# Mutating a minibinder against an Aeromicrobium GIY-YIG protein

The target is a GIY-YIG domain-containing protein from Aeromicrobium.

Target sequence: MLIGAYGTHWDRDVYEWNRVARRQLLGERYGEVVDFSAARGIYVLHRGPEIYYVGLTIEYGRMSGRLSDHAKPTSRHSGNWDAFSWFSFDGPGEHVDPPGFTEVDDDWDHYDLTIAGAAKGLEAILIEILAPSGNRRVEKHGDAERWDQVHTFDWSNKADRRPRG

Starting binder: DDDERMRDPFAQILDILAGILKILFKEAVKRSDDGSPEDVKYFLELKYRVKRAMYRHFPDNDELASIIFDEFFDDL

A model of the two together, with the target as the first chain:
Amino acid sequence: MLIGAYGTHWDRDVYEWNRVARRQLLGERYGEVVDFSAARGIYVLHRGPEIYYVGLTIEYGRMSGRLSDHAKPTSRHSGNWDAFSWFSFDGPGEHVDPPGFTEVDDDWDHYDLTIAGAAKGLEAILIEILAPSGNRRVEKHGDAERWDQVHTFDWSNKADRRPRG
Amino acid sequence: DDDERMRDPFAQILDILAGILKILFKEAVKRSDDGSPEDVKYFLELKYRVKRAMYRHFPDNDELASIIFDEFFDDL
């Protein structure tokens, strides 16, 4: 089974994203508390009712780390989400008695490359069909600037041309 | 039938995709019961956009995908 656990519309403001100890993705089910911070899977950023952004985390950063990247003030996404949903490939691991938390079972680090390829395909399909505004290229806010085509300017000696300022 | 679907990578991906979409949309419906008219309109437009995209991207399985998503999304 590709999806082992999930959460929907978890509030962004529960967490202090710049502090690892304050961004533990704690979930509760039937009295058991599990920390999903290290989960690998698909996540969705919500802006009110809008599905704003779809992402995948398999490698470095994992679920909590990747979400913290999107919460940084320098991220173009930072002002554009208030909640998130997540769909983990990992389920709960070995039980841990208080005061600790059970974590996800990441012994699946060597799962088949076919599974990793399927996850990227699933992410791509979700982005295509949901068309989240945050996954589109934002040309007006990047370092690149749009250039207009010159139709009426003819350049008779290109070797001597200098940009006009 | 289930054994054939579990061995077919395409059918397995479609089932997982449908599951994720069902979860997202079911929660969105629950949350939109008290939402603004704009929120409801966004959700309805998203539903139709997703249905149309599924037909476009899965033409060889159009009948099966249509049955799954019409039954699923007609409950919304």
């Amino acid at each position: 089974m590709l999806i082992g656990a999930y959460g929907t519309h978890w509030d962004r403001d529960v967490y202090e994203w710049n502090r690892v100890a304050r961004r533990q993705l704690l979930g509760e089910r039937y009295g058991e508390v599990v920390d999903f911070s290290a989960a690998r899977g698909i996540y969705v950023l919500h802006r009110g009712p809008e599905i704003y952004y779809v992402g995948l985390t398999i490698e470095y950063g994992r679920m909590s780390g990747r979400l913290s990247d999107h919460a940084k003030p320098t991220s173009r996404h930072s002002g554009n989400w208030d909640a998130f949903s997540w769909f983990s490939f990992d389920g709960p691991g070995e039980h841990v008695d208080p005061p600790g938390f059970t974590e996800v079972d990441d012994d699946w680090d060597h799962y088949d490359l076919t599974i990793a390829g399927a996850a990227k395909g699933l992410e791509a399909i979700l982005i295509e069909i949901l068309a989240p505004s945050g996954n589109r290229r934002v040309e007006k806010h990047g370092d690149a600037e749009r250039w207009d085509q010159v139709h009426t300017f003819d350049w008779s000696n290109k070797a001597d041309r200098r940009p006009r300022g | 039938d289930d054994d054939e679907r579990m061995r077919d990578p395409f059918a397995q991906i479609l089932d997982i995709l449908a599951g994720i979409l069902k979860i997202l949309f079911k929660e969105a419906v629950k949350r939109s019961d008290d939402g603004s008219p704009e929120d409801v309109k966004y959700f309805l437009e998203l539903k139709y956009r997703v249905k149309r995209a599924m037909y476009r991207h899965f033409p060889d399985n159009d009948e099966l995908a249509s049955i799954i998503f019409d039954e699923f999304f007609d409950d919304l």

All structures and binding effects here are predicted by computer, not measured.

## L17E/L46I

How does L17E/L46I compare with the starting binder, our first template? It comes out behind in the prediction. In binder helix 1, Glu17 keeps target Leu122 and Ile125 but loses Leu126; in helix 2, Ile46 keeps target Leu130 but loses Ile51. A charge among greasy side chains is probably costly, though either mutation could be responsible.

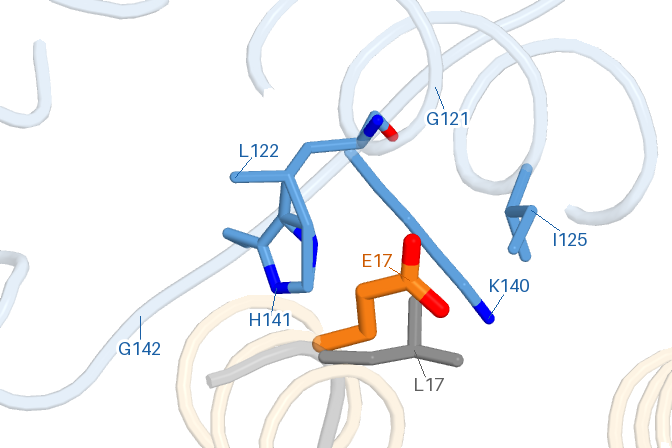
L17E near target Leu122 and Ile125, with the old side chain gray, the new one orange and target residues blue. Here and below, any dashes link polar atoms that lie close in one sampled model; the text counts only contacts that most of the models share.

## I20V/Y42K

What does I20V/Y42K do? Predicted affinity hardly moves, so the template stays. The smaller Val20 keeps target Phe87 and trades Leu126 for Ile3. Lys42 gives up the tyrosine's packing and its hydrogen bond to the target's Ile51 backbone, suggesting that these are dispensable here.

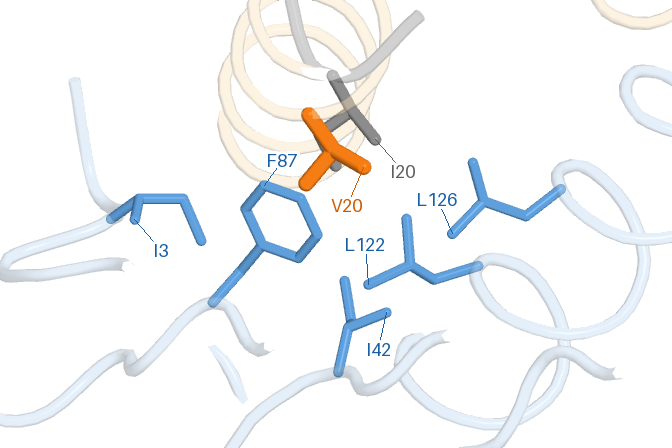
I20V beside target Ile3, Phe87 and Leu126.

## L21F/Y42E

And L21F/Y42E? Predicted affinity falls sharply, and the binder has no reliable placement. In the template, binder Leu21 nestles against target Leu126, Ile129 and Leu130, where a ring may be too bulky. Glu42 might also be repelled by target Glu50.

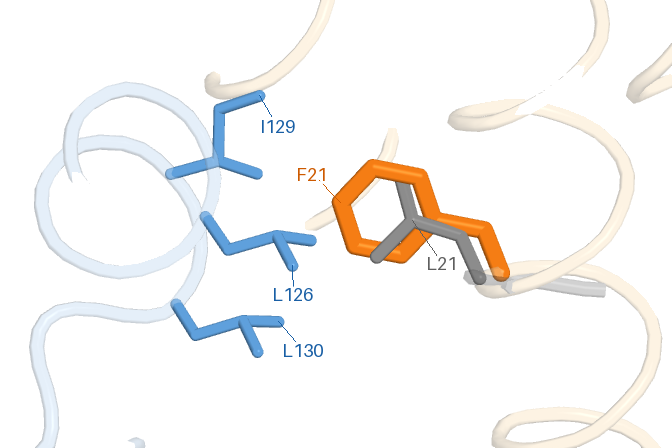
L21F with target Leu126, Ile129 and Leu130.

## L17F/L21F

How do two phenylalanines, L17F/L21F, fare? They land far behind in the prediction, with no trustworthy complex. Both original leucines lie against the target helix that carries Leu126, and two rigid rings plausibly crowd that surface.

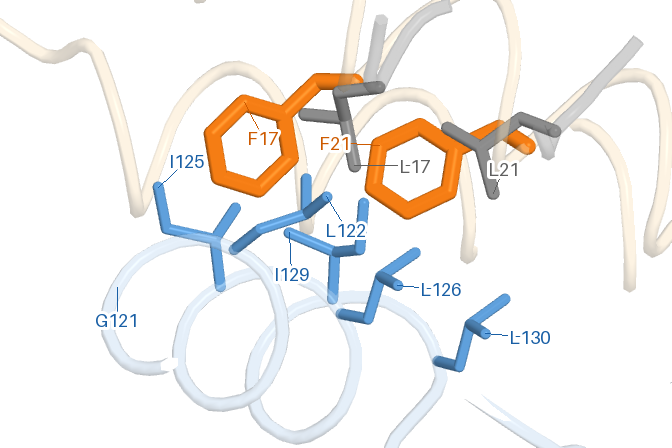
L17F/L21F laid onto the template's pose, by target Leu122, Ile125, Leu126 and Ile129.

## L21S/V50I

What about L21S/V50I? Predicted affinity drops steeply, and the pose becomes uncertain. Small, polar Ser21 would leave the leucine's greasy site poorly filled, while Ile50 adds bulk where the valine met target Ile129.

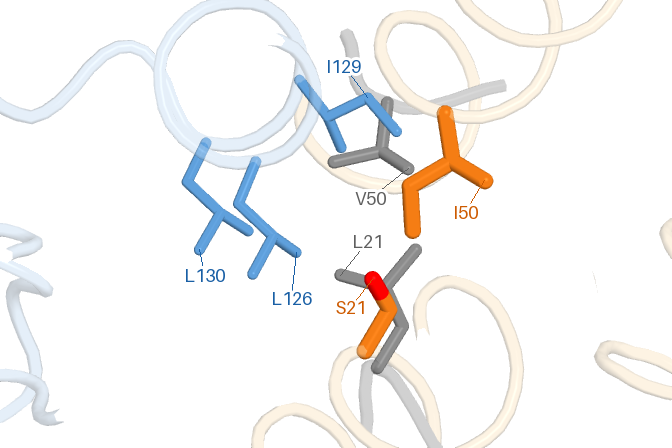
L21S/V50I near target Leu126, Ile129 and Leu130.

## G19E/A28M

Does G19E/A28M change the picture? It comes out ahead in the prediction and becomes the template. Neither original residue had a steady hold on the target. Now Glu19 rests against target Ile3, and Met28 grazes target Pro49 and Ile51. Longer reach may help, as may replacing a flexible glycine within a helix.

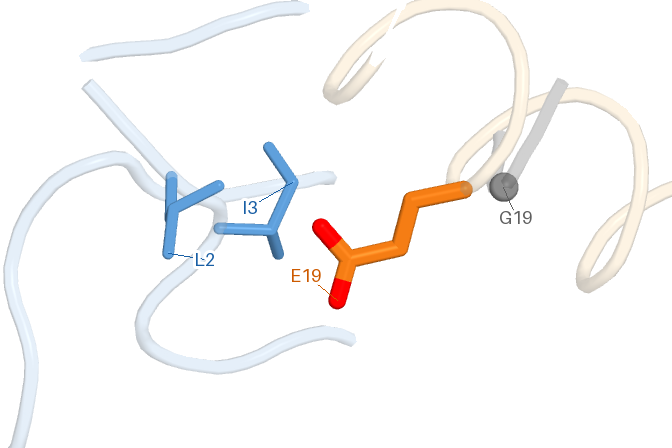
G19E next to target Leu2 and Ile3.

## I23T/R31Y/Y42W

Where does I23T/R31Y/Y42W land? Behind the template in the prediction. Thr23 still meets target Tyr6 and Phe87, but with less nonpolar surface, and Tyr31 adds target Pro49 to the arginine's His9 contact. Trp42 leaves the target's Ile51 backbone for Leu130. The whole binder shifts, making blame hard to assign.

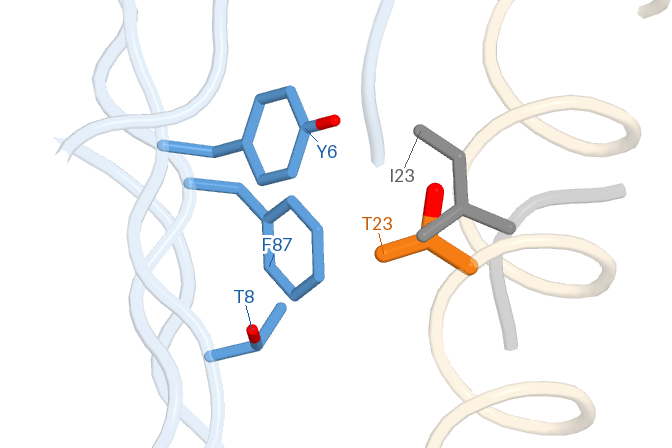
I23T with target Tyr6, Thr8 and Phe87.

## R7N/L21T/A53E

What happens with R7N/L21T/A53E? Predicted affinity falls a long way, and no convincing pose emerges. Binder Arg7 only brushed target Asp112, whereas Leu21 and Ala53 sat against target Leu126 and Ile129, respectively. Polar groups on those hydrophobic spots seem the likelier problem.

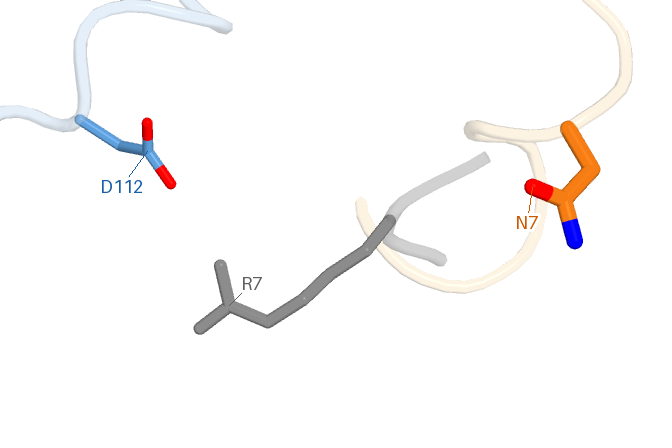
R7N laid onto the template's pose, near target Asp112.

## E19D/M28L

How does the conservative pair E19D/M28L do? It trails in the prediction. Leu28 settles against target Ile51, but the shorter Asp19 loses target Ile3 and only skims Leu2. Aspartate also favors helices less than glutamate does, which may contribute.

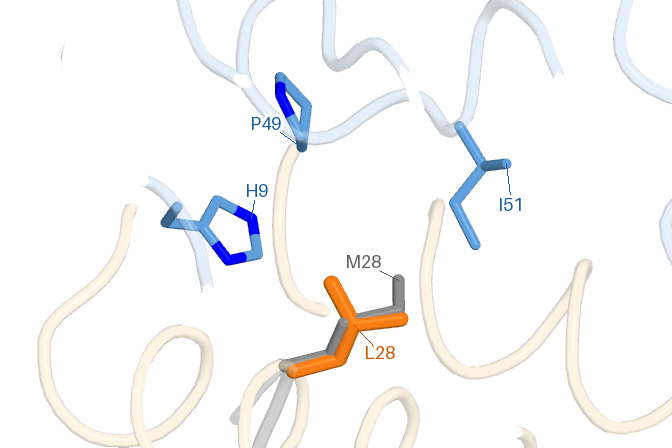
M28L among target His9, Pro49 and Ile51.

## I13M/E27D

What comes of I13M/E27D? Predicted affinity rises, and this pair is carried forward. Binder Ile13 made only glancing contact, while Met13 lies against target Gly121, Leu122 and Ile125. Asp27 keeps target Thr8 but loses His9. The likely gain is flexible methionine reaching the space beside the glycine, though the trial does not isolate it.

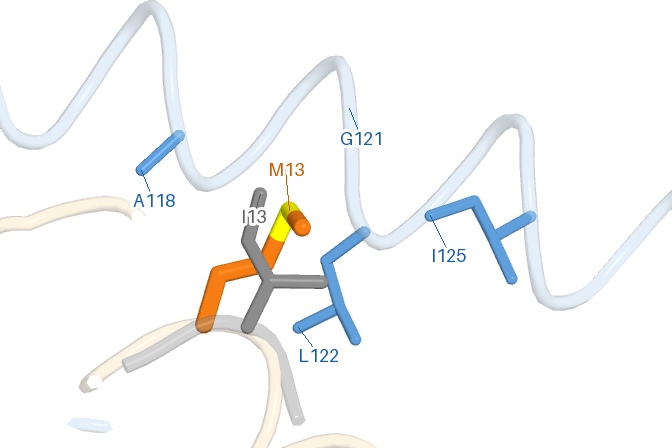
I13M against target Ala118, Gly121, Leu122 and Ile125.

## L24A/D27S

What if two side chains shrink, as in L24A/D27S? The design falls far behind in the prediction, without a dependable pose. Binder Leu24 covered Val44 and Phe87 on the target's strands, and alanine would probably leave a gap. Ser27 may also weaken the contact with target Thr8.

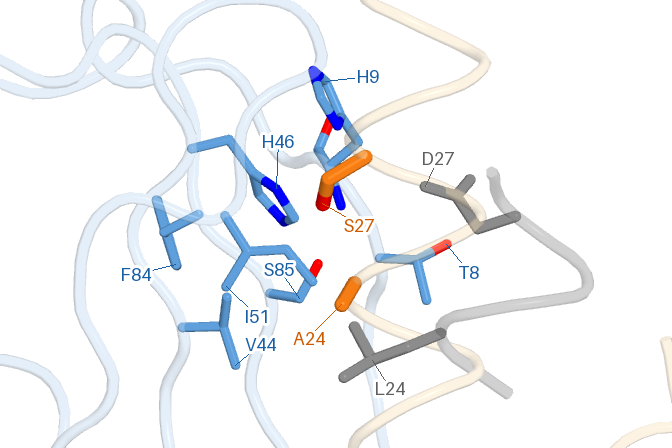
L24A/D27S laid onto the template's pose, near target Thr8, Val44 and Ser85.

## I20P/M28F

How about I20P/M28F? Predicted affinity plunges, and the binder's position is unresolved. Binder Ile20 bridged target Ile3, Ile42, Phe87 and Leu126. Proline lacks the backbone NH that a helix needs, so it may kink helix 1; Phe28 could also crowd target Ile51.

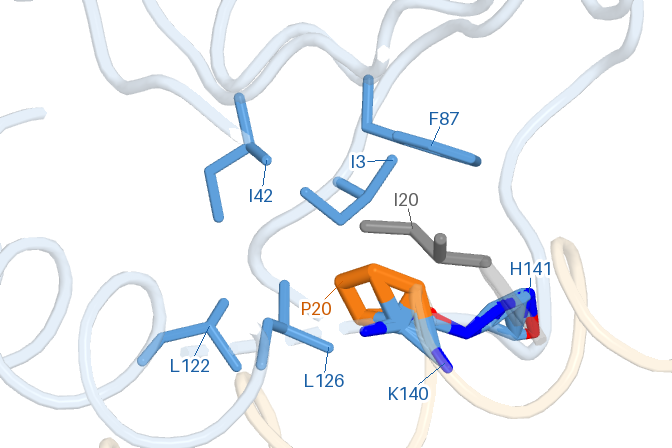
I20P amid target Ile3, Ile42, Phe87 and Leu126.

## M13W/D39N/R49W

What is the effect of M13W/D39N/R49W? It finishes well behind in the prediction. Trp13 retains the methionine's partners and hydrogen-bonds to the target's Ala118 backbone, while Asn39 stays on target Pro49. Trp49, however, loses the arginine's hydrogen bond to the target's Leu130 backbone and its contact with Ala131. That loss may contribute, as may the bulk of the new rings.

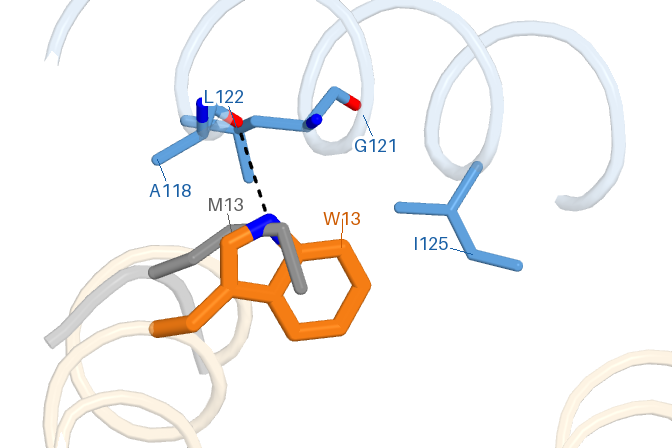
M13W beside target Ala118, Gly121, Leu122 and Ile125.

## E19R/I23F/D27M

Where does E19R/I23F/D27M leave things? Predicted affinity is much lower, with no credible docking. Arg19 replaces a glutamate that hydrogen-bonds to the target's Ile3 backbone in this template. Phe23 and Met27 add bulk facing target Tyr6, Phe87 and Thr8, perhaps more than fits.

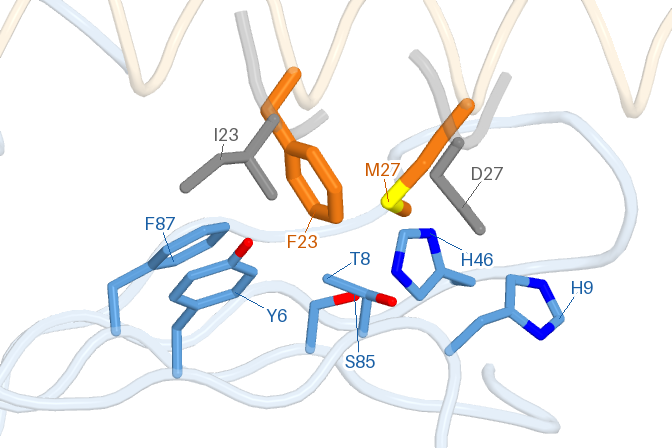
I23F/D27M near target Tyr6, Thr8 and Phe87.

## L17I/L46I

Does swapping isomers, L17I/L46I, matter? Yes, predicted affinity falls. Ile17 loses target Leu126, as Glu17 did, and Ile46 has only a faint hold on target Ile129 and Leu130. Binder Arg49 also loses its hydrogen bond. Isoleucine is just as greasy but branches nearer the backbone, so shape appears to count.

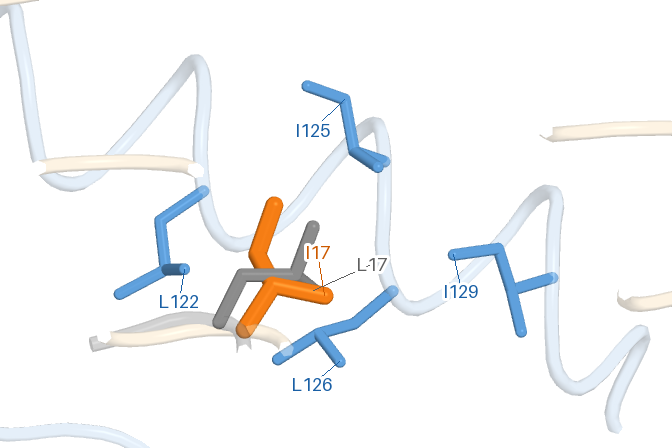
L17I with target Leu122, Ile125, Leu126 and Ile129.

## Q12T/V50G/A53V

How does Q12T/V50G/A53V perform? It moves ahead in the prediction and takes over as the template. Thr12 meets target Leu2, where the glutamine merely brushed Ile115. Gly50 nearly lets go of target Ile129, while Val53 covers both Ile129 and Glu128. Binder Leu46 now reaches that isoleucine too, and binder Arg49 hydrogen-bonds to its backbone. Redistributing bulk may seat helix 2 more snugly.

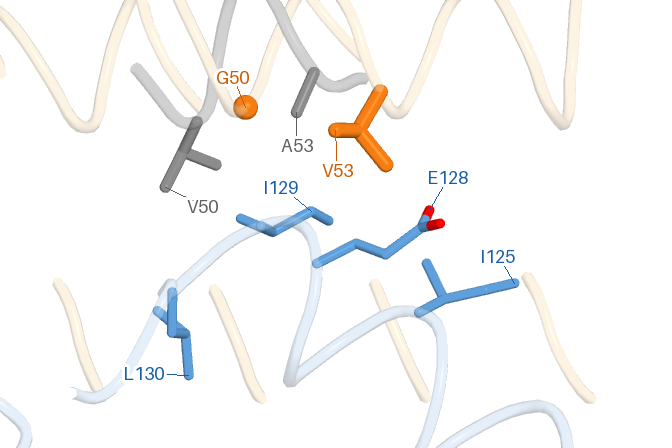
V50G/A53V around target Ile125, Glu128, Ile129 and Leu130.

## E19L/M54K

What does E19L/M54K bring? A large fall in predicted affinity, and a pose that cannot be trusted. Binder Glu19 has no steady target contact in this template, but Met54 leans on target Ile129. Putting lysine's charge there is the more obvious suspect.

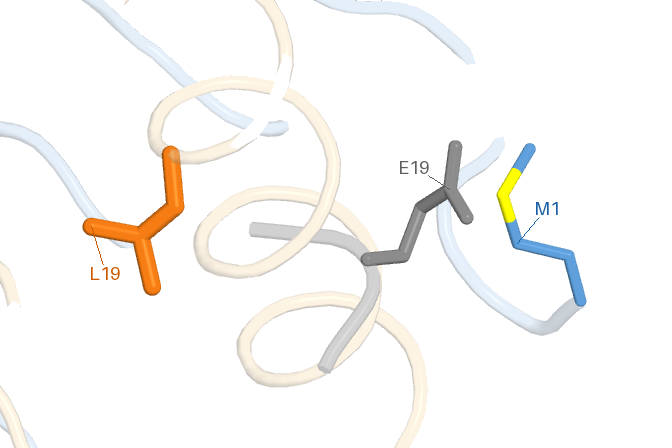
E19L laid onto the template's pose, near target Met1.

## Y42F/R49E

And Y42F/R49E? It comes out far behind in the prediction. The binder shifts, and neither new residue holds the target steadily. Phe42 lacks the hydroxyl that bonded to the target's Ile51 backbone, and Glu49 cannot donate arginine's hydrogen bonds to the Ile129 and Leu130 backbone. Since Y42K was tolerated alongside I20V, the charge reversal may matter more.

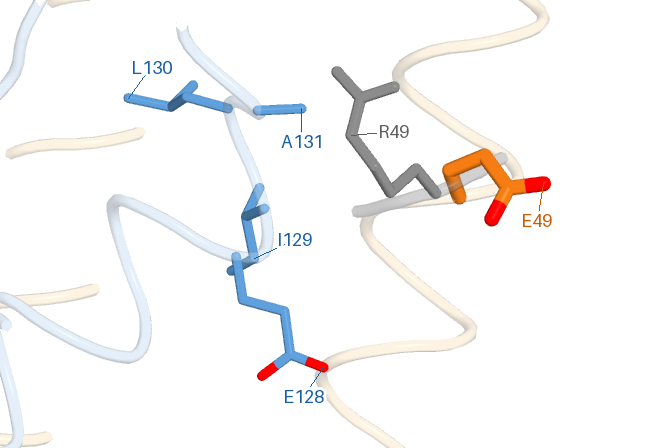
R49E by target Glu128, Ile129, Leu130 and Ala131.

## What this target wants

The best design carries Q12T/I13M/G19E/E27D/A28M/V50G/A53V. It is far ahead of the start in the prediction, with a confidently modelled interface.

Final binder: DDDERMRDPFATMLDILAEILKILFKDMVKRSDDGSPEDVKYFLELKYRGKRVMYRHFPDNDELASIIFDEFFDDL

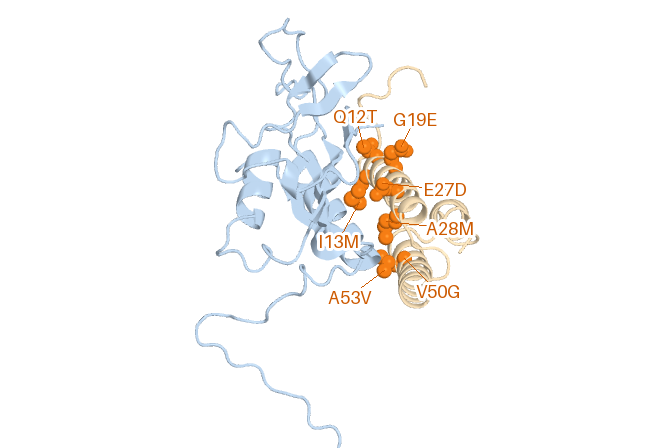
The final complex, with the target pale blue, the binder pale orange and mutated side chains as orange spheres.

The predictions favor a closely fitted aliphatic face on binder helix 1. Met13, Ile16, Leu17 and Leu21 cover the target helix around Leu122, Ile125 and Leu126, while Ile20, Ile23 and Leu24 meet target Phe87. At the edges, they favor designs with Thr12 by target Leu2, Met28 by target Ile51, and glutamate at 19.

On helix 2, they favor nonpolar Leu46, Val53 and Met54 around target Ile129, paired with glycine at 50. Hydrogen-bond donors complete the fit: binder Arg49 reaches the target backbone, and binder Arg56 and His57 engage target Glu128.

They disfavor designs that put charges, rings or much smaller residues in place of the interface leucines, introduce proline into helix 1, or replace Arg49. Because every trial combines mutations, these preferences for individual positions remain inferences.